The target is a single-stranded DNA-binding protein from Chloroflexota.

Target sequence: MAVNKFYGIGNLGKDPEIKFLEGGNSVCKFSIAITEKWTKDGEKQERTEWVNIEAWGKLAELAAEYLKKGSKCFVEGKLKTDKYQKEGQDHYMTKVVAHTIQFLDKKEGGQGQESPGGLAPADDCPF

Starting minibinder, 93 residues: SMKEQLRNLKQFVRQNIRKFIRGQRRLIRAYRRNGGSPEDLAKIRIYAEWALRKLAFMRRQLRKIAGDADDPDARVIARLLRRAERFFKRFLQ

Computed backbone of the complex, before any changes:
């Protein structure tokens, strides 16, 4: 039995990047900064973990539409490590393949809730 | 590359527009079958608004990828989006 789950809240470091693929699918890539703060011996401490996120299909479209540099979001998904060869050596890159993304930005001058698209997947095909 | 992205965006746009038009026509057929009910008319309008939002997203992606470049695929995408936008706007009158 295996469990592979990721949950994180963080802010985007730059605008997400969407790519349109053959066959009509899409992939959107971005990174989030997860910052922890605490006090040690009266001094403020801070640690930031950068997490690479990959979204596919409709989720990719929503991410590209509603997220921007600095946007705050919640991500739920699975860890995936890609292996590739470079100069005859194995290299690894770990990312999160997102299953759920929730938009957590506060909306200015709006409905008084989270920023546009604060519910994912909020814009599914009606009917 | 820009050219590859535009080619892929063109395919994405064509496939989605086809799906959107099919869905709209299905709602129109139901409206006619049911004698023109106000509920079915509302569904037609809501669907058209949703489709127009999706077309706007695609237009933003076209602008982001192509900018001011004169590219054959960018021109096709723009034409496809214009025709689809005109089609769906008719249902918002």
């Amino acid at each position: 039995m295996a469990v592979n789950k990721f949950y994180g809240i963080g802010n985007l470091g730059k605008d997400p990047e969407i790519k349109f693929l053959e066959g009509g699918n899409s992939v959107c890539k971005f990174s989030i900064a997860i910052t922890e703060k605490w006090t040690k011996d009266g001094e403020k401490q801070e640690r930031t973990e950068w997490v690479n996120i990959e979204a596919w299909g409709k989720l990719a479209e929503l991410a590209a539409e509603y997220l921007k540099k600095g946007s705050k979001c919640f991500v739920e998904g699975k860890l995936k490590t890609d292996k590739y060869q470079k100069e005859g050596q194995d290299h690894y890159m770990t990312k999160v393949v997102a299953h759920t993304i929730q938009f957590l930005d506060k909306k200015e001058g709006g409905q008084g809730q989270e920023s546009p698209g604060g519910l994912a997947p909020a814009d599914d095909c009606p009917f | 590359s820009m050219k590859e992205q535009l080619r892929n965006l063109k395919q994405f746009v064509r496939q989605n527009i086809r799906k959107f038009i099919r869905g709209q026509r299905r709602l129109i057929r139901a409206y006619r079958r049911n004698g023109g009910s106000p509920e079915d008319l509302a569904k037609i309008r809501i669907y058209a608004e949703w489709a127009l939002r999706k077309l706007a997203f695609m237009r933003r992606q076209l602008r982001k990828i192509a900018g001011d470049a004169d590219d054959p695929d960018a021109r096709v995408i723009a034409r496809l989006l214009r025709r689809a936008e005109r089609f769906f706007k008719r249902f918002l009158q």

All structures and outcomes here come from computer prediction, with nothing measured at the bench.

## Trial 1: Arg26 and Phe57

The starting design is the first parent, meaning the best design so far. With alanine in place of its Arg26 and lysine in place of its Phe57, the variant scores far below it.

Phe57, on helix 2, lies against the target's Phe20, Glu61, Ala64 and Glu65, while Arg26, on helix 1, only grazes target Phe127. The variant has no reliable predicted placement, so its new contacts are unknown. Losing the ring is the likelier cause, though this pair cannot establish that.

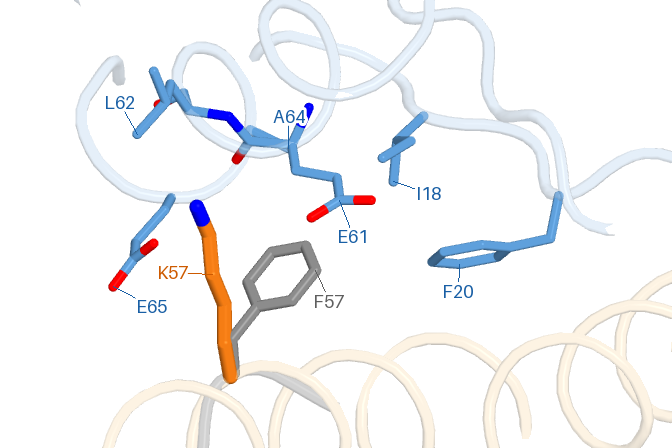
Lysine (orange) in place of binder Phe57 (gray), overlaid on the parent's pose, with target Ile18, Phe20, Glu61, Leu62, Ala64 and Glu65 in blue. Dashes in these pictures mark polar contacts in a single prediction; some don't hold up in repeat predictions, and the text doesn't count them.

## Trial 2: Phe57

Alanine in place of the binder's Phe57, on its own, is predicted to bind far more weakly than the parent. A methyl group cannot span the space between target Phe20 and the helix carrying target Ala64 and Glu65. It probably leaves a hole in the interface, and the binding mode becomes uncertain.

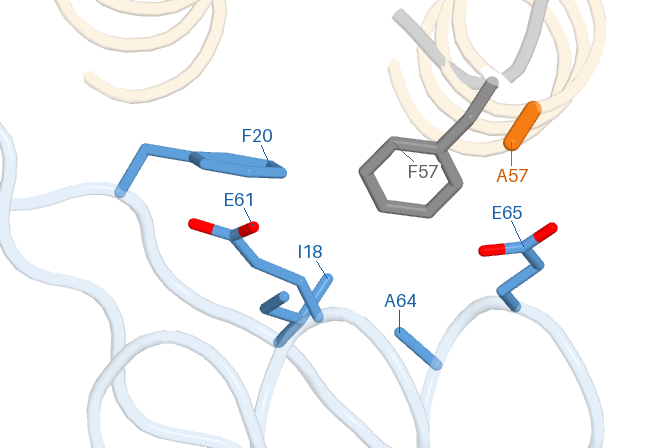
Alanine in place of binder Phe57, with target Ile18, Phe20, Glu61, Ala64 and Glu65.

## Trial 3: Phe12

Isoleucine in place of Phe12, on the binder's first helix, scores far below the parent. The original ring rests on target Phe20 and Glu61, and without it no dependable complex emerges. Isoleucine is hydrophobic too, so the position seems to need something more, perhaps the reach or flat face of a ring.

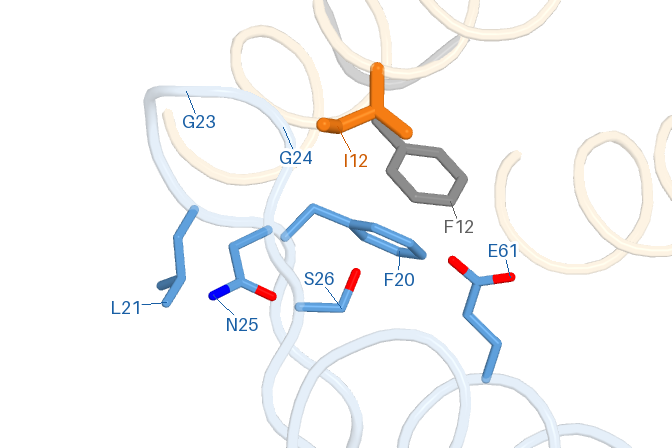
Isoleucine in place of binder Phe12, overlaid on the parent's pose near target Phe20, Leu21, Gly24 and Glu61.

## Trial 4: Gln5 and Leu9

Helix 1 takes arginine in place of Gln5 and glutamate in place of Leu9, and predicted binding is much weaker. Both original residues engage target Phe20: Gln5 hydrogen-bonds to its backbone and Leu9 packs against it. The variant cannot be placed with confidence. A carboxylate beside a nonpolar ring is plausibly costly, but either substitution could be responsible.

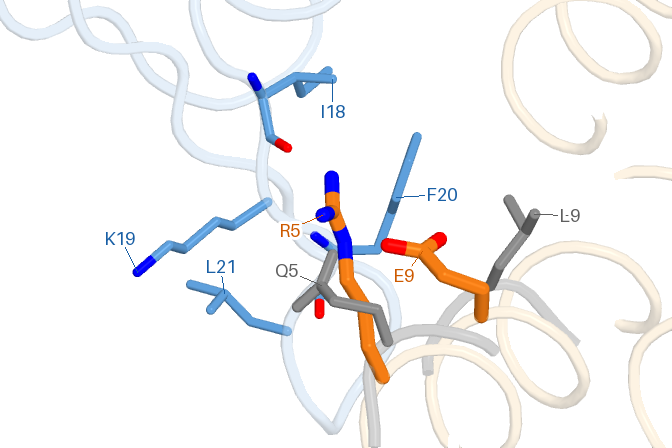
Arginine and glutamate in place of binder Gln5 and Leu9, overlaid on the parent's pose beside target Ile18, Lys19, Phe20 and Leu21.

## Trial 5: Phe12

With leucine in place of Phe12, the binder falls far below the parent. The ring's packing against target Phe20 and Glu61 gives way to an unresolved interface. Leucine branches farther from the backbone than isoleucine and suits helices better, so their shared result points toward the missing ring as the problem.

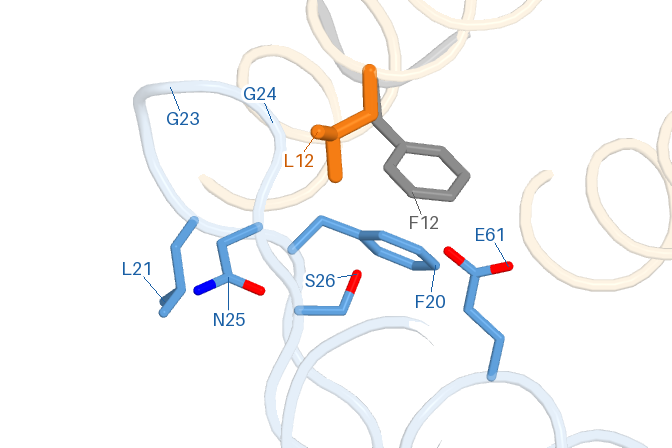
Leucine in place of binder Phe12, superimposed on the parent's pose near target Phe20, Leu21, Gly24 and Glu61.

## Trial 6: Leu9 and Gln15

Lysine in place of Leu9 and glycine in place of Gln15 give a binder that scores far below the parent. Leu9 sits against target Phe20, whereas Gln15 just brushes target Gly23 and Gly24. No trustworthy pose shows what replaces these contacts. Lysine brings charge to a nonpolar contact and glycine can loosen helix 1, so both may contribute.

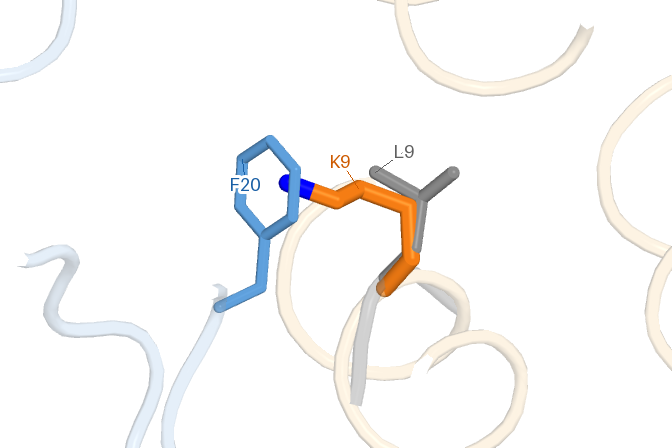
Lysine in place of binder Leu9, superimposed on the parent's pose beside target Phe20.

## Trial 7: Leu9

Isoleucine in place of the binder's Leu9 is predicted to bind far more weakly. Size and hydrophobicity hardly change, yet the complex in which leucine meets target Phe20 is no longer predicted reliably. Branching at the beta carbon may spoil a close fit, a reminder that swapping isomers can be a big change at an interface.

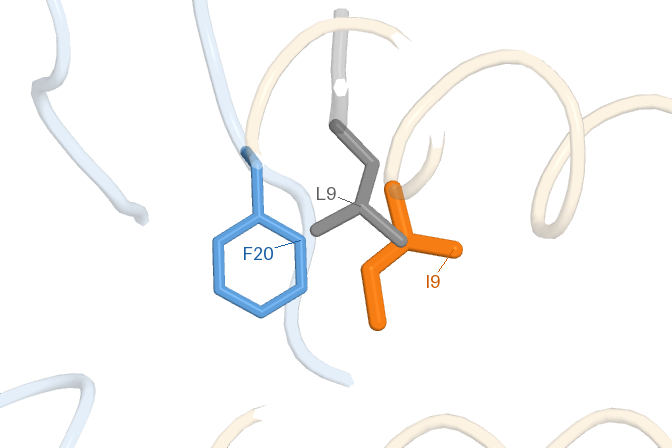
Isoleucine in place of binder Leu9, with target Phe20.

## Trial 8: Phe57

Putting glutamine in place of Phe57 drops the binder far below the parent and leaves its position on the target unsettled. Glutamine reaches farther than alanine, but its polar amide is presumably a poor substitute for a broad ring against target Phe20 and Ala64.

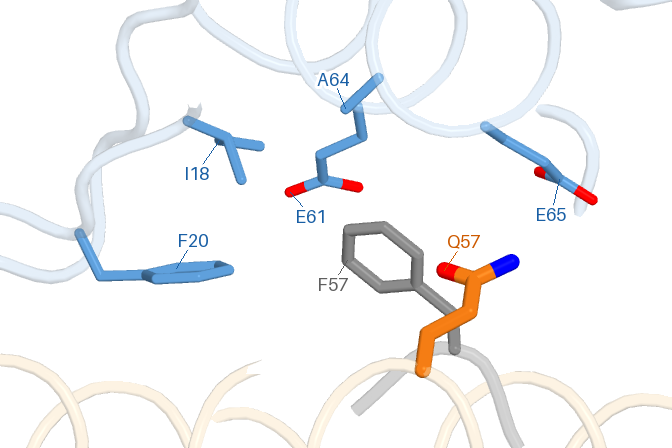
Glutamine in place of binder Phe57, with target Ile18, Phe20, Glu61, Ala64 and Glu65.

## Trial 9: Lys54 and Phe57

Helix 2 receives asparagine in place of Lys54 and arginine in place of Phe57, and the result scores far below the parent. Lys54 forms a salt bridge and a backbone hydrogen bond with target Asp123. Neutral asparagine cannot keep that ion pair, and arginine puts a charge where the ring meets target Phe20. With no credible pose, the effects cannot be separated.

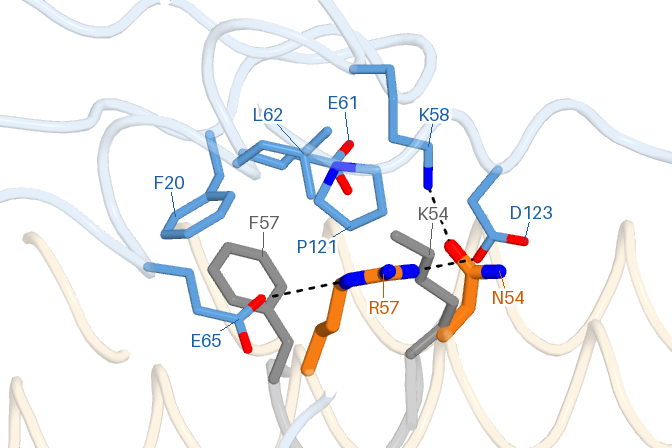
Asparagine and arginine in place of binder Lys54 and Phe57, with target Phe20, Glu61, Glu65 and Asp123 among the residues shown.

## Trial 10: Phe57

Lysine in place of the binder's Phe57, now alone, is predicted to bind much more weakly, again without a well-defined complex. The drop in trial 1 therefore does not require the change at Arg26. Target Glu61 and Glu65 might seem to invite a positive charge, but glutamates also offer methylene groups to pack against, and packing appears to matter more here.

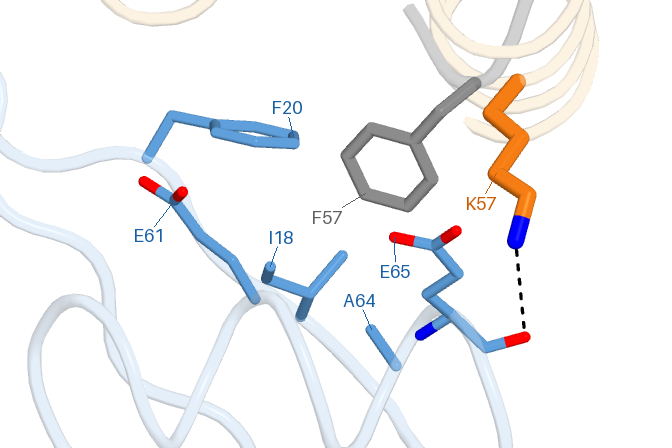
Lysine in place of binder Phe57, with target Ile18, Phe20, Glu61, Ala64 and Glu65.

## Trial 11: Lys54 and Lys64

A binder with glutamate in place of Lys54 and valine in place of Lys64 scores far below the parent. Lys54 pairs with target Asp123, while Lys64 has no consistent partner. Reversing a charge beside an acidic loop is the natural suspect, although valine could also weaken helix 2, and the modelled complex is too uncertain to decide.

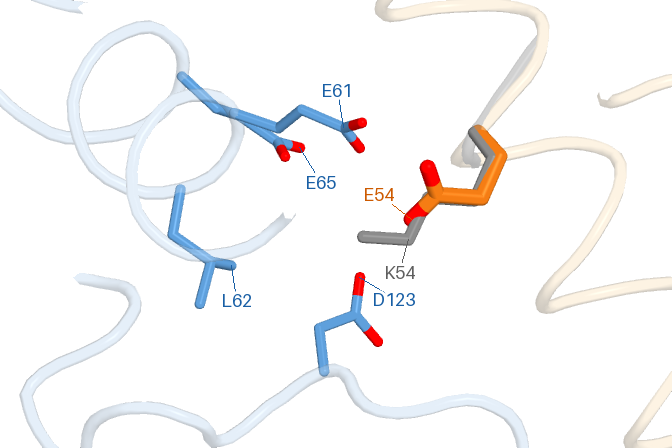
Glutamate in place of binder Lys54, overlaid on the parent's pose with target Glu61, Leu62, Glu65 and Asp123.

## Trial 12: Asn8 and Phe57

Serine in place of Asn8, together with tyrosine in place of Phe57, scores below the parent. The binder's Asn8 hydrogen-bonds to the backbone of target Phe20 and lies against target Leu21, which serine may be too short to do. The loss is milder than with the other Phe57 replacements, possibly because tyrosine keeps a ring. Still, the pose is unreliable, and neither substitution is tested alone.

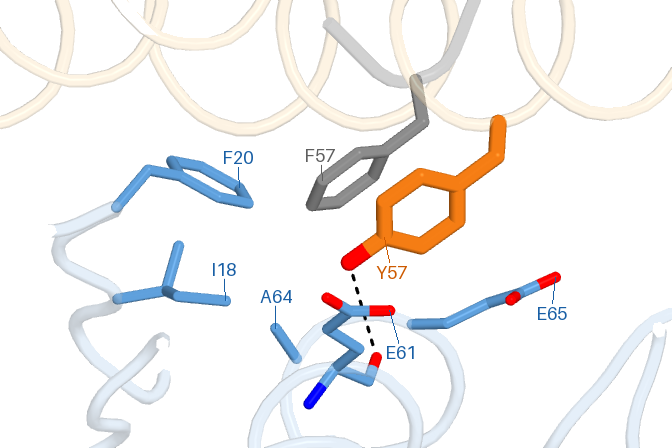
Tyrosine in place of binder Phe57, with target Ile18, Phe20, Glu61, Ala64 and Glu65.

## Trial 13: Phe12 and Arg53

With alanine in place of Phe12 and lysine in place of Arg53, the binder is predicted to bind far more weakly. Alanine removes the ring that meets target Phe20 and Glu61, while lysine keeps the charge that Arg53 uses to pair with target Asp123. The new contacts cannot be read, but the earlier single substitutions suggest that losing Phe12 would be enough.

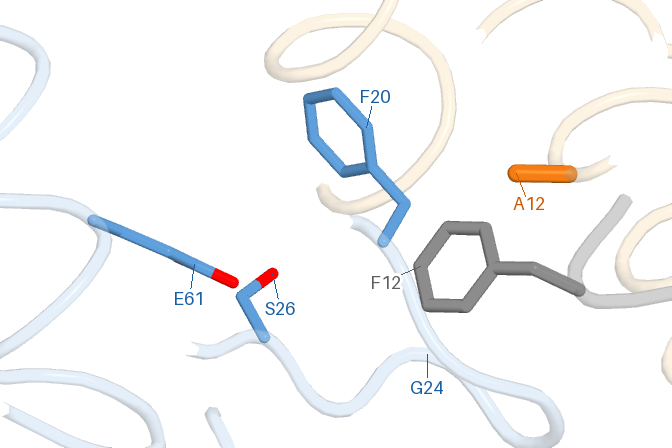
Alanine in place of binder Phe12, with target Phe20, Gly24, Ser26 and Glu61.

## Trial 14: Glu4 and Gln61

The binder takes glutamine in place of Glu4 and isoleucine in place of Gln61, and scores far above the parent. Both substitutions carry forward into a new parent.

On helix 2, Gln61 touches target Phe20, whereas Ile61 reaches both Phe20 and Ile18 of that strand. Replacing an amide with hydrocarbon plausibly suits this nonpolar patch. On helix 1, Glu4 has no lasting contact and Gln4 only skims target Glu22, though removing a negative charge there may help too. Neither substitution can take sole credit.

Contacts also shift elsewhere. Binder Trp50 gains a hydrogen bond to target Asp124 and loses one to the Asp123 backbone, and binder Lys54 settles against target Glu65. The gain comes despite binder Arg53 losing its salt bridge, binder Tyr47 leaving target Cys125, and binder Lys19 approaching the like-charged target Lys58.

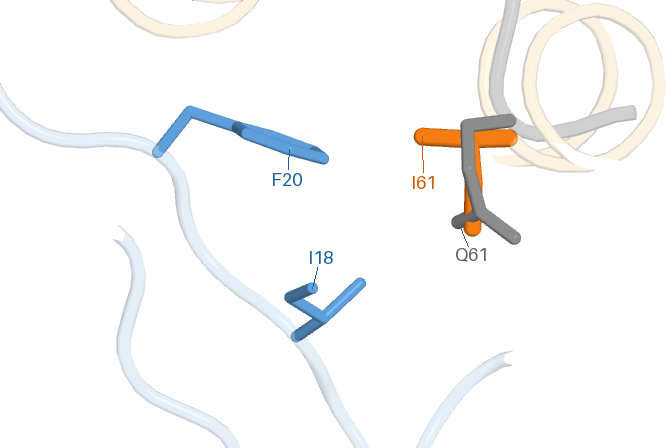
Isoleucine in place of binder Gln61, with target Ile18 and Phe20.

## Trial 15: Leu9 and Arg53

Tyrosine in place of both Leu9 and Arg53 puts the binder far below its new parent. Tyr9 still meets target Phe20, and Tyr53 packs against and hydrogen-bonds to target Glu65, which Arg53 hardly reaches. Meanwhile, binder Gln11 loses its packing and backbone hydrogen bond with target Gly23. The bulkier residue at position 9 may nudge helix 1 away, although this pair cannot prove it. A new hydrogen bond does not guarantee a better interface.

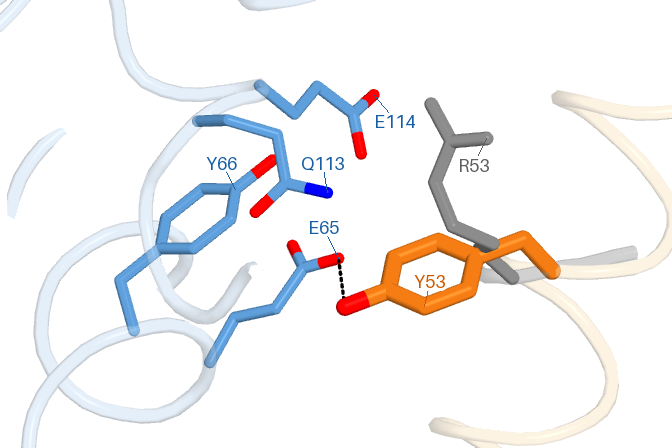
Tyrosine in place of binder Arg53, with target Glu65, Tyr66, Gln113 and Glu114.

## Trial 16: Asn8

Phenylalanine in place of Asn8, on helix 1, is predicted to bind more tightly, and this variant becomes the parent. The ring lies along the same target residues as asparagine, Phe20, Leu21 and Glu22, but gives up the hydrogen bond to the Phe20 backbone. Binder Ile65 also comes back into contact with target Phe20. The broader nonpolar surface probably outweighs a hydrogen bond that has to compete with water.

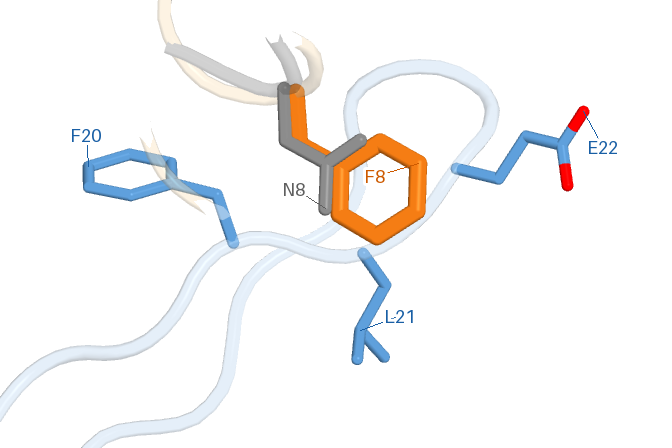
Phenylalanine in place of binder Asn8, with target Phe20, Leu21 and Glu22.

## Trial 17: Ala56

Arginine in place of the binder's Ala56 scores about level with the parent and is not kept. Neither side chain makes steady contact with the target. Adjacent helix residues point roughly 100 degrees apart, which may explain why this position accepts a large charged group right next to the sensitive Phe57.

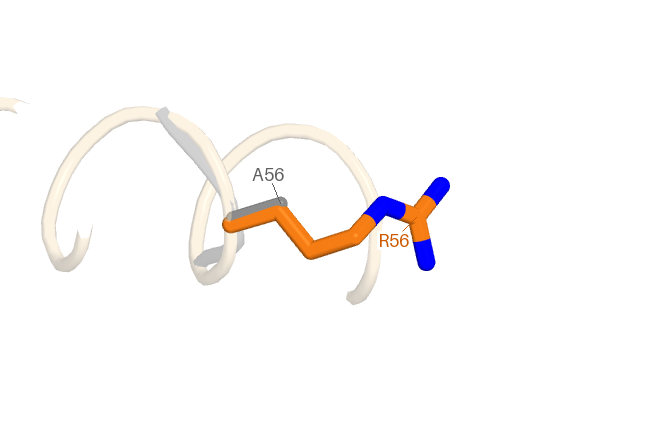
Arginine in place of binder Ala56, with no target residue near enough to show.

## Trial 18: Glu39

With arginine in place of Glu39, on helix 2, predicted binding is essentially unchanged, and the parent stays. Neither residue engages the target consistently, which probably explains why the charge reversal matters so little. Binder Arg60 loses a hydrogen bond to the backbone of target Glu65, with no evident cost.

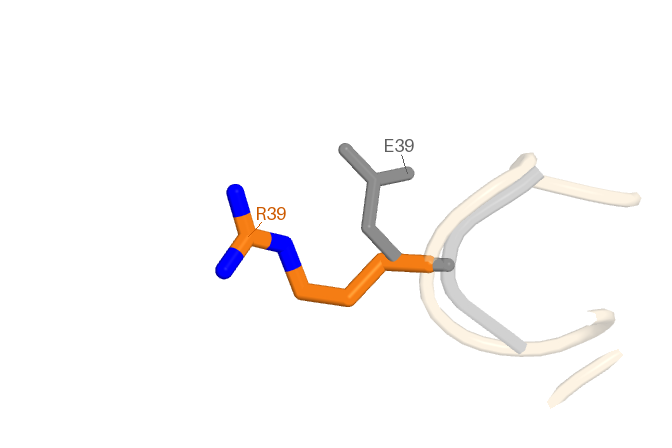
Arginine in place of binder Glu39, with no target residue close enough to draw.

## What the predictions favor

The best design is the one from trial 16, which scores far above the start and has a confidently predicted interface. It carries glutamine in place of Glu4, phenylalanine in place of Asn8 and isoleucine in place of Gln61.

Final sequence: SMKQQLRFLKQFVRQNIRKFIRGQRRLIRAYRRNGGSPEDLAKIRIYAEWALRKLAFMRRILRKIAGDADDPDARVIARLLRRAERFFKRFLQ

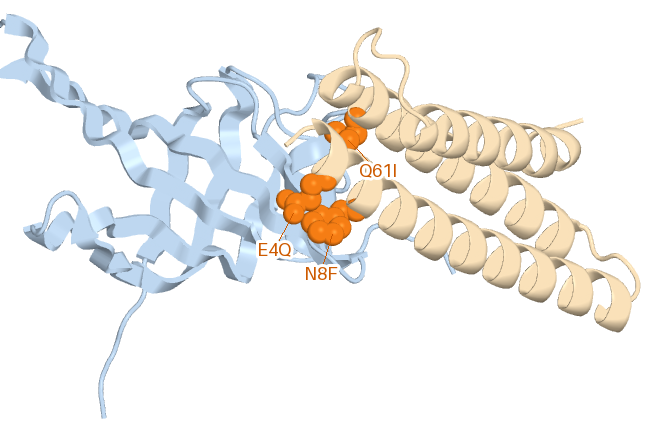
The final complex, with the target in pale blue, the binder in pale orange and the side chains that differ from the start as orange spheres.

Above all, the predictions favor a close hydrophobic fit around target Phe20, supplied by binder Phe8, Leu9, Phe12, Ile61 and Ile65. Beside this cluster, binder Phe57 covers target Ala64 and Glu65. Shape appears to count as much as hydrophobicity: phenylalanine is preferred at positions 8, 12 and 57, and leucine at 9. Isoleucine at 61 looks favorable, though it is introduced only alongside Gln4.

Polar contacts border this core, with binder Gln5 bonding to the backbone of target Phe20, and binder Gln11 and Gln15 to that of Gly23. The target's tail, Asp124 to Phe127, rests on binder Leu27, Lys43, Ile46 and Trp50, none of which is varied here. Binder Lys54 bridges target Glu65 and Asp124, so a positive charge seems worth keeping there, although the evidence comes from paired substitutions.

The predictions argue against small, polar or charged residues at binder position 57, aliphatic replacements at 12, and even a subtle change of shape at 9. Adding positive charge away from the interface, at 39 or 56, brings no predicted benefit.